Walking a nanobody across a bacterial protein surface, one candidate at a time

The most distinctive residue at this site is the target's Trp6, a broad aromatic side chain in a loop beside a helix surface made largely of small alanines: Ala81, Ala82, Ala83 and Ala85. Further along that helix come Val86, Trp87, Arg89 and Glu90, and a strand carrying Ser76, Val77 and Ile78 lies nearby. The target is an integron gene cassette protein from Bacteria, and the binder is a nanobody. Each outcome below rests on scores computed from predicted structures; nothing has been measured.

Target sequence: MNSGEWQLEDVVSRLARHSQRATYGAVGGVVGRIARSVMSGQPKTPANSFVVSASSGEPTGYTQSERHTSLRARASVISSAAALAVWLREHS
Starting nanobody: QVQLVESGGGLVQAGGSLRLSCAASGRTISRYVMGWFRQAPGKERDIVAAISASGSITYYADSVKGRFTISRDNAKNTVYLQMNSLKPEDTAVYYCNADRYRGNGDVEETSWGQGTQVTVSS

Folding the sequences together gives this model.
């Protein structure tokens, strides 16, 4: 169940628009889902590849062609729900 | 690494107010995004509020919007959560969080406090 202000699809599309990675934990914390299942049921597409493992910086279970070509355009990874919530307020 | 210690929790009647403090040490928090989270028994730790390093951007969960205010005093290395119009459903352990998010090339760092109990009775 989403946490109110942000729907998962809105968060992920905004990350993709800005070529910004965020961890499963950060996204889960913002949308009110647990990290290990936050992307469950979502297709493995380039737009969805910006939600990543904190340890690897890569989306779990994606092939190279499924990853966005700009995945690593930014070195940073947003790793907390607080940082992601602030980031979302700063980026439309 | 930054160490965080929350204080100000306690037992309070519904409709009352509390002010939580999160004192940081080891590093200044001026470059950290700060957040308050809460966890009730049997539930996940939920975001309550967040504030940017400069203090110019804030976020509040819908359930607390209009009742809670996050603020920071970088000179005192401290973050606050003013909680007004408290309800029984606000009962939880409240945690302070510090996350250093910066642009390209920066090492990211996240830290949590040990928590302070808030109990709201009717």

Residues are numbered sequentially along each chain. In the starting design, binder Val33, Phe37, Ile47 and Ala50 lie against the alanines. Ile57 covers Val86, Arg89 and Glu90, while Tyr59 rests on Trp6 and Ala85. In the third binding loop (CDR3), Asp99 hydrogen-bonds to Ser80, and Tyr101 reaches Gln20, Ile78 and Trp87. This design is the first incumbent, the running best against which each candidate is compared.

The first candidate carries the mutations S52R and Y59H, both in CDR2. Ser52 only grazes the target's Val86, whereas Tyr59 lies on Trp6 and Ala85. The pair is expected to reduce affinity sharply, and the incumbent stays. The model cannot settle on a binding arrangement, so there are no new contacts to read. One possible reason is that Arg52 brings bulk and positive charge to a spot beside a nonpolar valine, but the two mutations are not separated here.

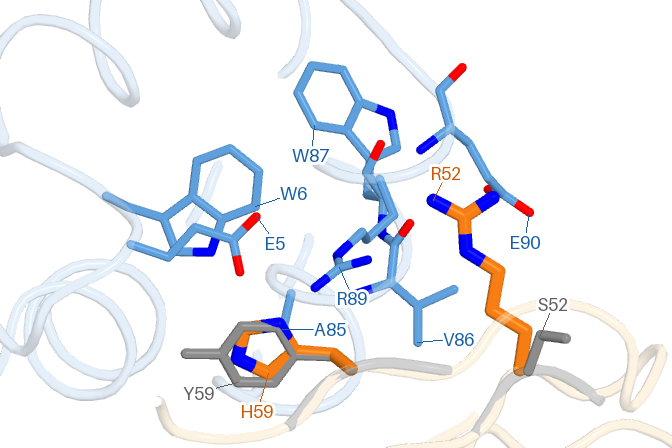
S52R and Y59H laid onto the earlier design's pose near target Trp6, Ala85, Val86 and Arg89, with old side chains gray, new ones orange and target residues blue. Each close-up shows one of several predicted models, with close polar atoms joined by dashes; the text follows the consensus of the predictions, so the two can differ.

The next candidate combines V33F in CDR1 with E108D in CDR3. Val33 sits against the target's Ala82, Ala83 and Val86; Glu108 has only a glancing contact with Ser79. By the model, this candidate is far less likely to bind than the incumbent, which is kept. Again no reliable arrangement emerges. E108D preserves the negative charge, so the extra bulk of Phe33 against a closely packed surface is the more likely problem, though this is an inference.

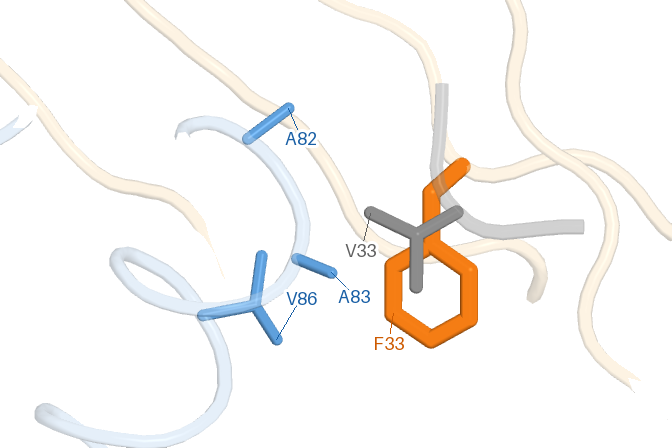
V33F beside target Ala82, Ala83 and Val86.

Now T58P is paired with Y101F. Thr58 lightly touches the target's Arg89, and Tyr101 hydrogen-bonds to Gln20 while packing on Ile78 and Trp87. Predicted affinity falls steeply, so neither mutation is carried forward. The model offers no trustworthy pose. Proline is rigid and may disturb the loop, while Phe101 lacks the hydroxyl of tyrosine; the pair cannot tell us which matters more.

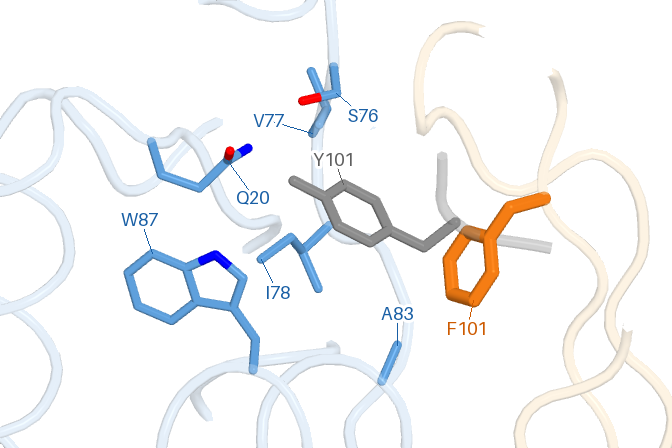
Y101F near target Gln20, Ile78, Ala83 and Trp87.

Two neighbors in CDR3 change next: G103M and N104D. Gly103 just brushes the target's Ser76, and Asn104 just brushes Ala75. This candidate is more likely to bind, by the model, and it becomes the new incumbent with both mutations kept. Met103 now packs on Ala75 and Ser76. Asp104 forms salt bridges with Arg21 and Arg72, and its backbone hydrogen-bonds with that of Ala75. Nearby, binder Arg102 gains a backbone hydrogen bond with Val77. A negative charge facing two positive ones is a plausible source of the gain, although Met103 may contribute too.

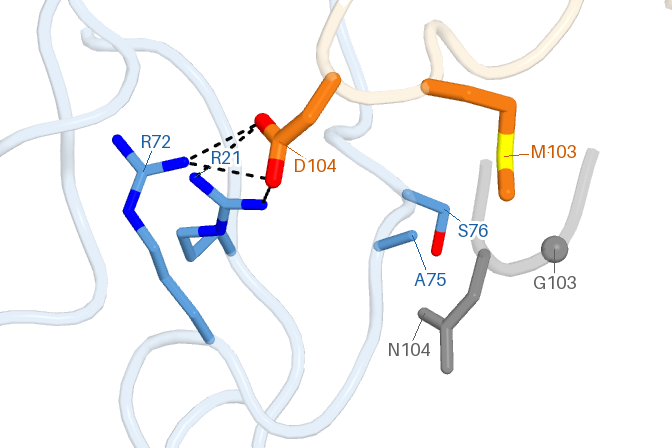
G103M and N104D near target Arg21, Arg72, Ala75 and Ser76, with the old binder laid onto the new pose.

Y59H returns, this time with Y101F. In the incumbent, Tyr59 still covers Trp6 and Ala85, and Tyr101 packs on Ser76, Ile78, Ala83 and Trp87. The candidate is expected to reduce affinity, by a clear but not extreme margin, and the incumbent holds. His59 keeps its old neighbors and even adds packing and a hydrogen bond to Arg89. Phe101 keeps all its contacts except Ala83. These contacts do not really explain the loss, a reminder that an added hydrogen bond need not mean a better predicted binder.

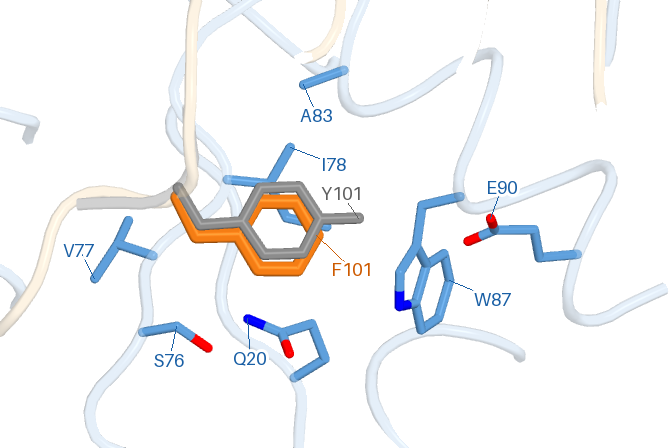
Y101F near target Ser76, Ile78, Ala83 and Trp87.

The following candidate brings in two large aromatic residues, N97Y and D104W. Asn97 lightly touches the target's Ser80 and Ala82; Asp104 holds the salt bridges to Arg21 and Arg72. The model predicts a large drop in affinity, and both mutations are set aside. Tyr97 packs on Ser80, and Trp104 turns to Ala54, Ser55, Ser56 and Gly57 while keeping its backbone bond with Ala75. Binder Asp99 also loses hydrogen bonds to Ser79 and to the backbone of Ser80. Tryptophan has no negative charge to offer the two arginines, which probably hurts.

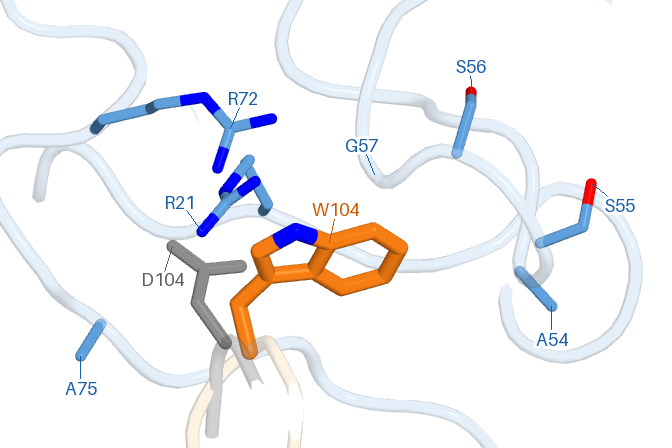
D104W near target Arg21, Arg72, Ala75 and the stretch from Ala54 to Gly57.

Two CDR3 arginines are replaced next, through R100G and R102T. Arg100 hardly meets the target's Ser79. Arg102 uses its side chain to hydrogen-bond to the backbone of Ala54, and its own backbone pairs with Val77. The swap is expected to enhance affinity, and this candidate takes over as the incumbent with both mutations retained. The backbone of Gly100 now makes hydrogen bonds to Ser79, and Thr102 keeps the backbone bond with Val77. There is a price: Arg102's bond to Ala54 disappears, as do Asp99's hydrogen bonds to Ser79 and Ser80. Glycine, having no side chain, may let the backbone come close to Ser79.

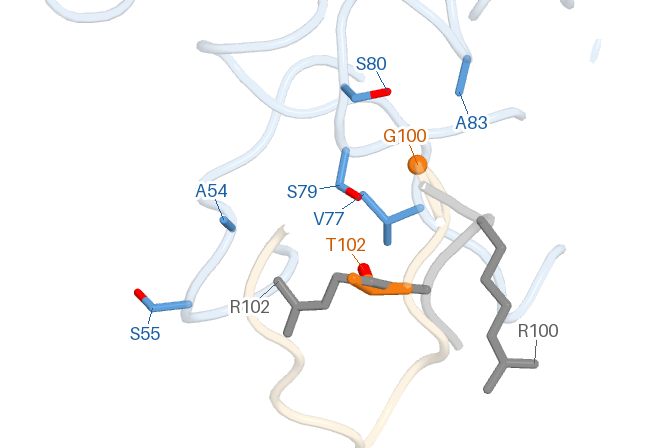
R100G and R102T near target Ala54, Val77, Ser79 and Ser80.

Y101F is now tried with D104F. Tyr101 packs on the target's Ile78 and Ala83 in this incumbent, and Asp104 bridges Arg21 and Arg72 while also touching Ala75. The candidate is much less likely to bind, by the model, and is not adopted. No dependable pose is available. Phenylalanine, like the tryptophan tried earlier at 104, cannot supply the negative charge that pairs with the arginines, which may account for part of the fall.

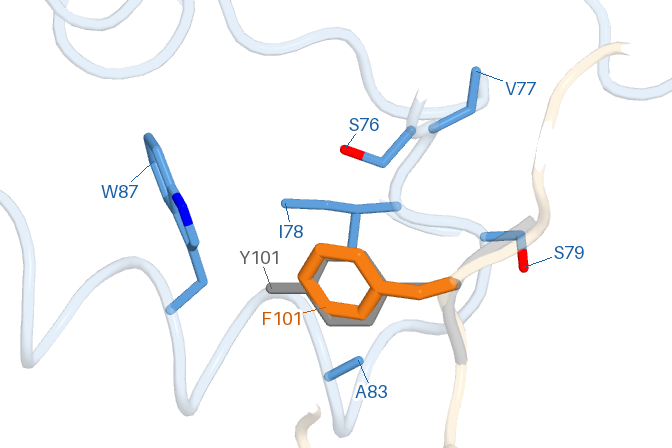
Y101F near target Ile78, Ala83 and Trp87.

I57V trims one carbon from a CDR2 side chain, while G100I adds a bulky one in CDR3. Ile57 packs on the target's Val86, Arg89 and Glu90; Gly100 makes its backbone hydrogen bonds to Ser79. Predicted affinity drops heavily, leaving the incumbent in place. Val57 keeps all three neighbors, but Ile100 has no steady contact. Thr102 loses its bond with Val77 and Met103 its packing on Ala75 and Ser76. Asp99 regains a hydrogen bond to Ser80 and packs on Ala83, and Tyr101 adds Trp87, but this does not compensate. The bulk of Ile100 is the likelier culprit, since the contacts at 57 are unchanged.

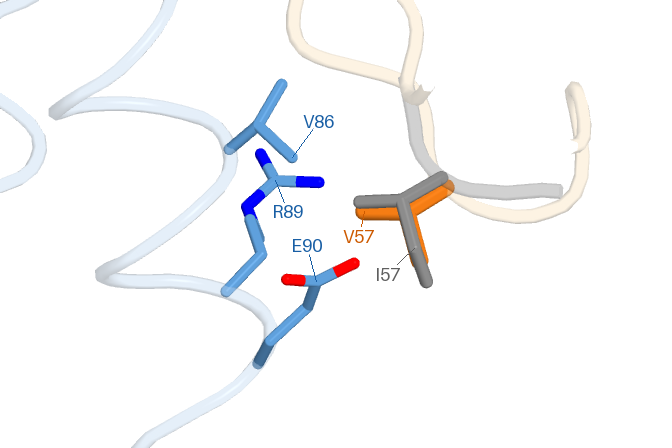
I57V near target Val86, Arg89 and Glu90.

Position 100 changes again in G100N, together with Y101R. Their starting contacts are those of the incumbent: Gly100 with Ser79, and Tyr101 with Ile78 and Ala83. The result is another large predicted loss, and the incumbent survives. Asn100 has no steady contact, and Arg101 merely skims Ser76, Val77, Ile78 and Trp87. Thr102 drops its bond with Val77, even as Asp99 picks up a hydrogen bond to Ser80 and packs on Ser80 and Ala83. As with isoleucine, a side chain at 100 may get in the way of the backbone contact with Ser79.

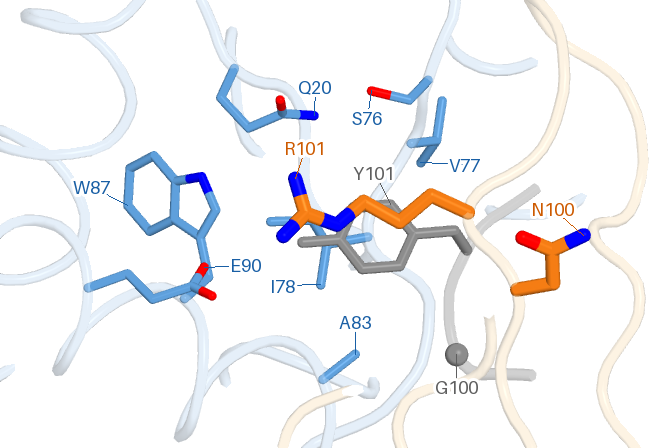
G100N and Y101R near target Ser76, Ile78, Ala83 and Trp87.

V33W and Y101Q come together next. Val33 lies on the target's Ala82, Ala83 and Val86, and Tyr101 on Ile78 and Ala83. The model considers this candidate less likely to bind, a plain step down, so the incumbent remains. The whole binder now sits differently: Trp33 packs on Ala75, Ser76 and Val77, while Gln101 packs on Ser76, Ile78 and Trp87 and hydrogen-bonds to Trp87. Tryptophan may simply be too large for the place valine held, but the shifted pose makes residue-by-residue comparison unsafe.

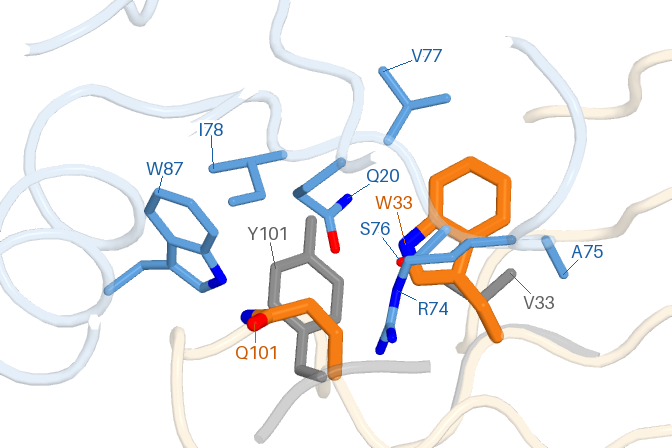
V33W and Y101Q near target Ala75, Ser76, Val77, Ile78 and Trp87, with the old binder laid onto the new pose.

Here Y59L joins Y101F. Tyr59 rests on the target's Trp6 and Ala85, and Tyr101 on Ile78 and Ala83. This pair is expected to reduce affinity by a wide margin and is dropped. The predicted arrangement is too uncertain to interpret. Both replacements remove a tyrosine hydroxyl, leaving purely nonpolar side chains, and that loss of polarity may matter.

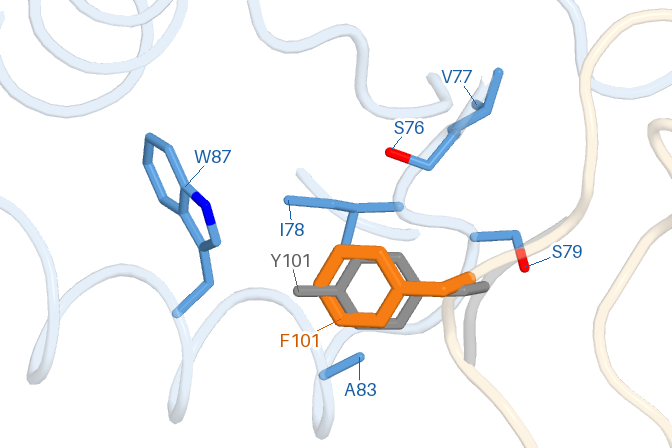
Y101F near target Ile78, Ala83 and Trp87, in the candidate that also carries Y59L.

Arginine reappears at 101 in Y101R, alongside T110V. Tyr101 packs on Ile78 and Ala83, while Thr110 has a faint contact with Ser79. Affinity is predicted to fall, though not drastically, and the incumbent stands. Val110 touches Ser79 as faintly as before. Arg101 only grazes Ser76, Val77 and Ser79; Gly100 loses its hydrogen bonds to Ser79, and Thr102 its bond with Val77. Asp99 gains packing on Ala83. A charged arginine is probably a poor substitute for tyrosine against nonpolar Ile78 and Ala83.

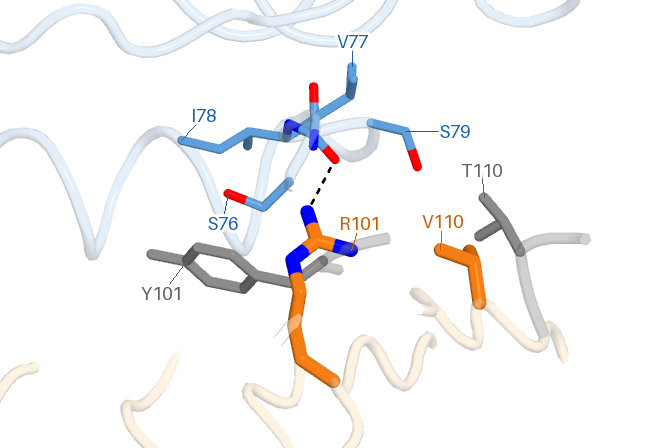
Y101R and T110V near target Ser76, Val77, Ile78 and Ser79, with the old binder laid onto the new pose.

Y59F, again with Y101F, makes a gentler change at 59, keeping the aromatic ring. The residues being replaced contact Trp6 and Ala85 from position 59, and Ile78 and Ala83 from position 101. Even so, the candidate is far less likely to bind, by the model, and the incumbent is unchanged. No clear pose accompanies it. Since the ring is retained, lost aromaticity cannot explain this result; the missing hydroxyls remain a possible reason.

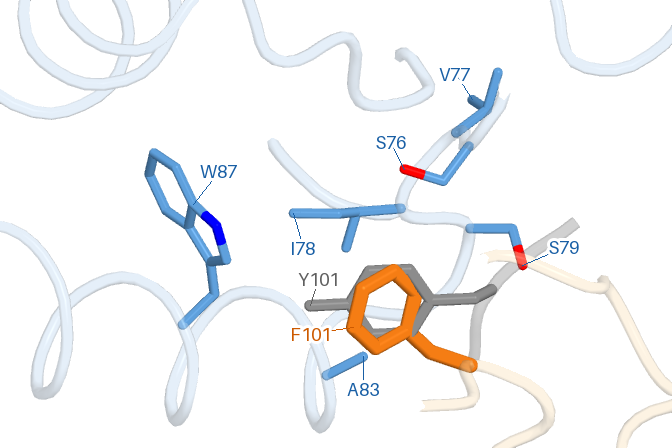
Y101F near target Ile78, Ala83 and Trp87, in the candidate that also carries Y59F.

V33Y is tested with D99S. Val33 packs on the target's Ala82, Ala83 and Val86, whereas Asp99 has no steady contact in the incumbent. Predicted affinity drops by a large amount, and neither mutation is kept. The model gives no firm picture of the interface. Tyrosine, like the other aromatics tried at 33, is much larger than valine, and crowding is a reasonable guess.

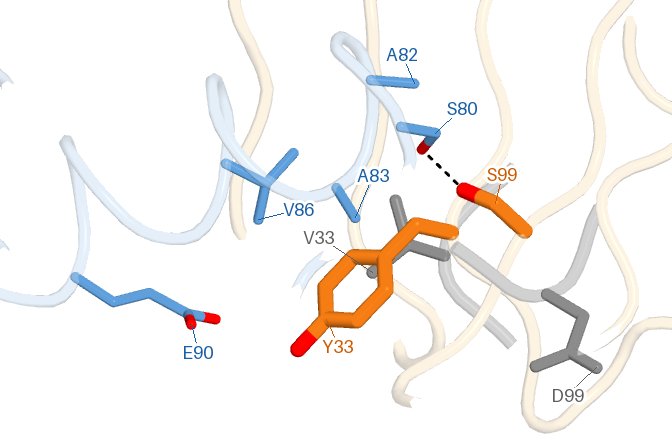
V33Y and D99S near target Ser80, Ala82, Ala83 and Val86.

Another candidate combines G35K in CDR1 with S52P in CDR2. Gly35 lightly touches the target's Ala82, and Ser52 brushes Val86 and Glu90. The pair is expected to reduce affinity severely, and the incumbent is retained. Its pose is left unresolved. A long, charged lysine in place of glycine seems ill suited to a spot beside small, nonpolar Ala82, though proline's rigidity could be equally to blame.

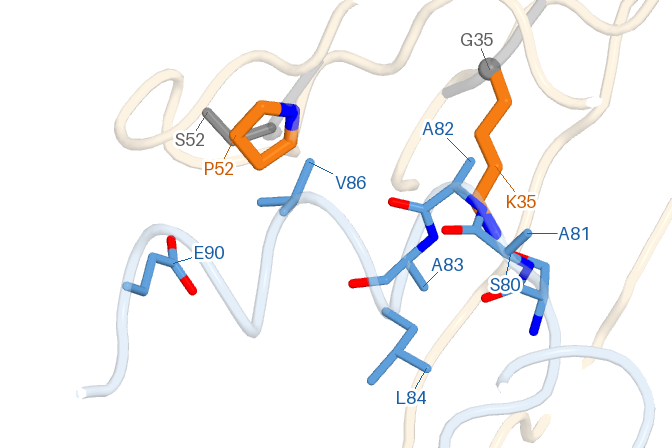
G35K and S52P laid onto the earlier design's pose near target Ala82, Val86 and Glu90.

The overall best is therefore the candidate that introduced R100G and R102T on top of G103M and N104D. It is predicted to bind far better than the starting design, with a confident modelled interface, but whether it binds in reality is unknown.

Final nanobody: QVQLVESGGGLVQAGGSLRLSCAASGRTISRYVMGWFRQAPGKERDIVAAISASGSITYYADSVKGRFTISRDNAKNTVYLQMNSLKPEDTAVYYCNADGYTMDGDVEETSWGQGTQVTVSS

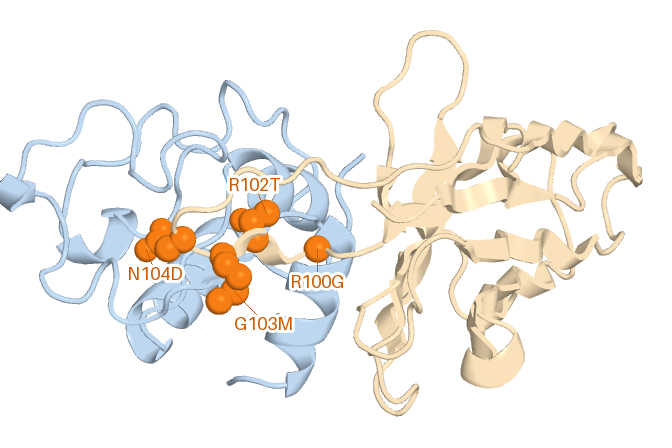
The whole final complex, with the target pale blue, the binder pale orange and the side chains that differ from the start shown as orange spheres.

What does this target want from a binder? Against the alanine-rich helix, the predictions favor compact, nonpolar side chains: Val33 with Phe37, Ile47 and Ala50 around it. Phe, Trp and Tyr at 33 all appear in weaker candidates, though always with a second mutation. Ile57 suits Val86 and the neighboring Arg89 and Glu90; valine keeps those contacts, but its own effect is not isolated.

Tyrosine is the favored choice at 59, over Trp6 and Ala85, and at 101, over Ile78 and Ala83. His, Leu and Phe at 59, and Phe, Arg and Gln at 101, all come with predicted losses. Because every one of these was tested in a pair, the cost of each swap remains uncertain.

In CDR3, an acidic side chain at 104 answers Arg21 and Arg72, and the uncharged aromatics tried there fare much worse. Glycine at 100 leaves room for backbone hydrogen bonds to Ser79, Thr102 maintains the backbone link to Val77, and Met103 covers Ala75 and Ser76. The predictions advise against adding bulk at 33 or 100, removing the negative charge at 104, or putting arginine at 101. More tentatively, they caution against Lys35, Arg or Pro at 52, and Pro58, each seen only once and never alone.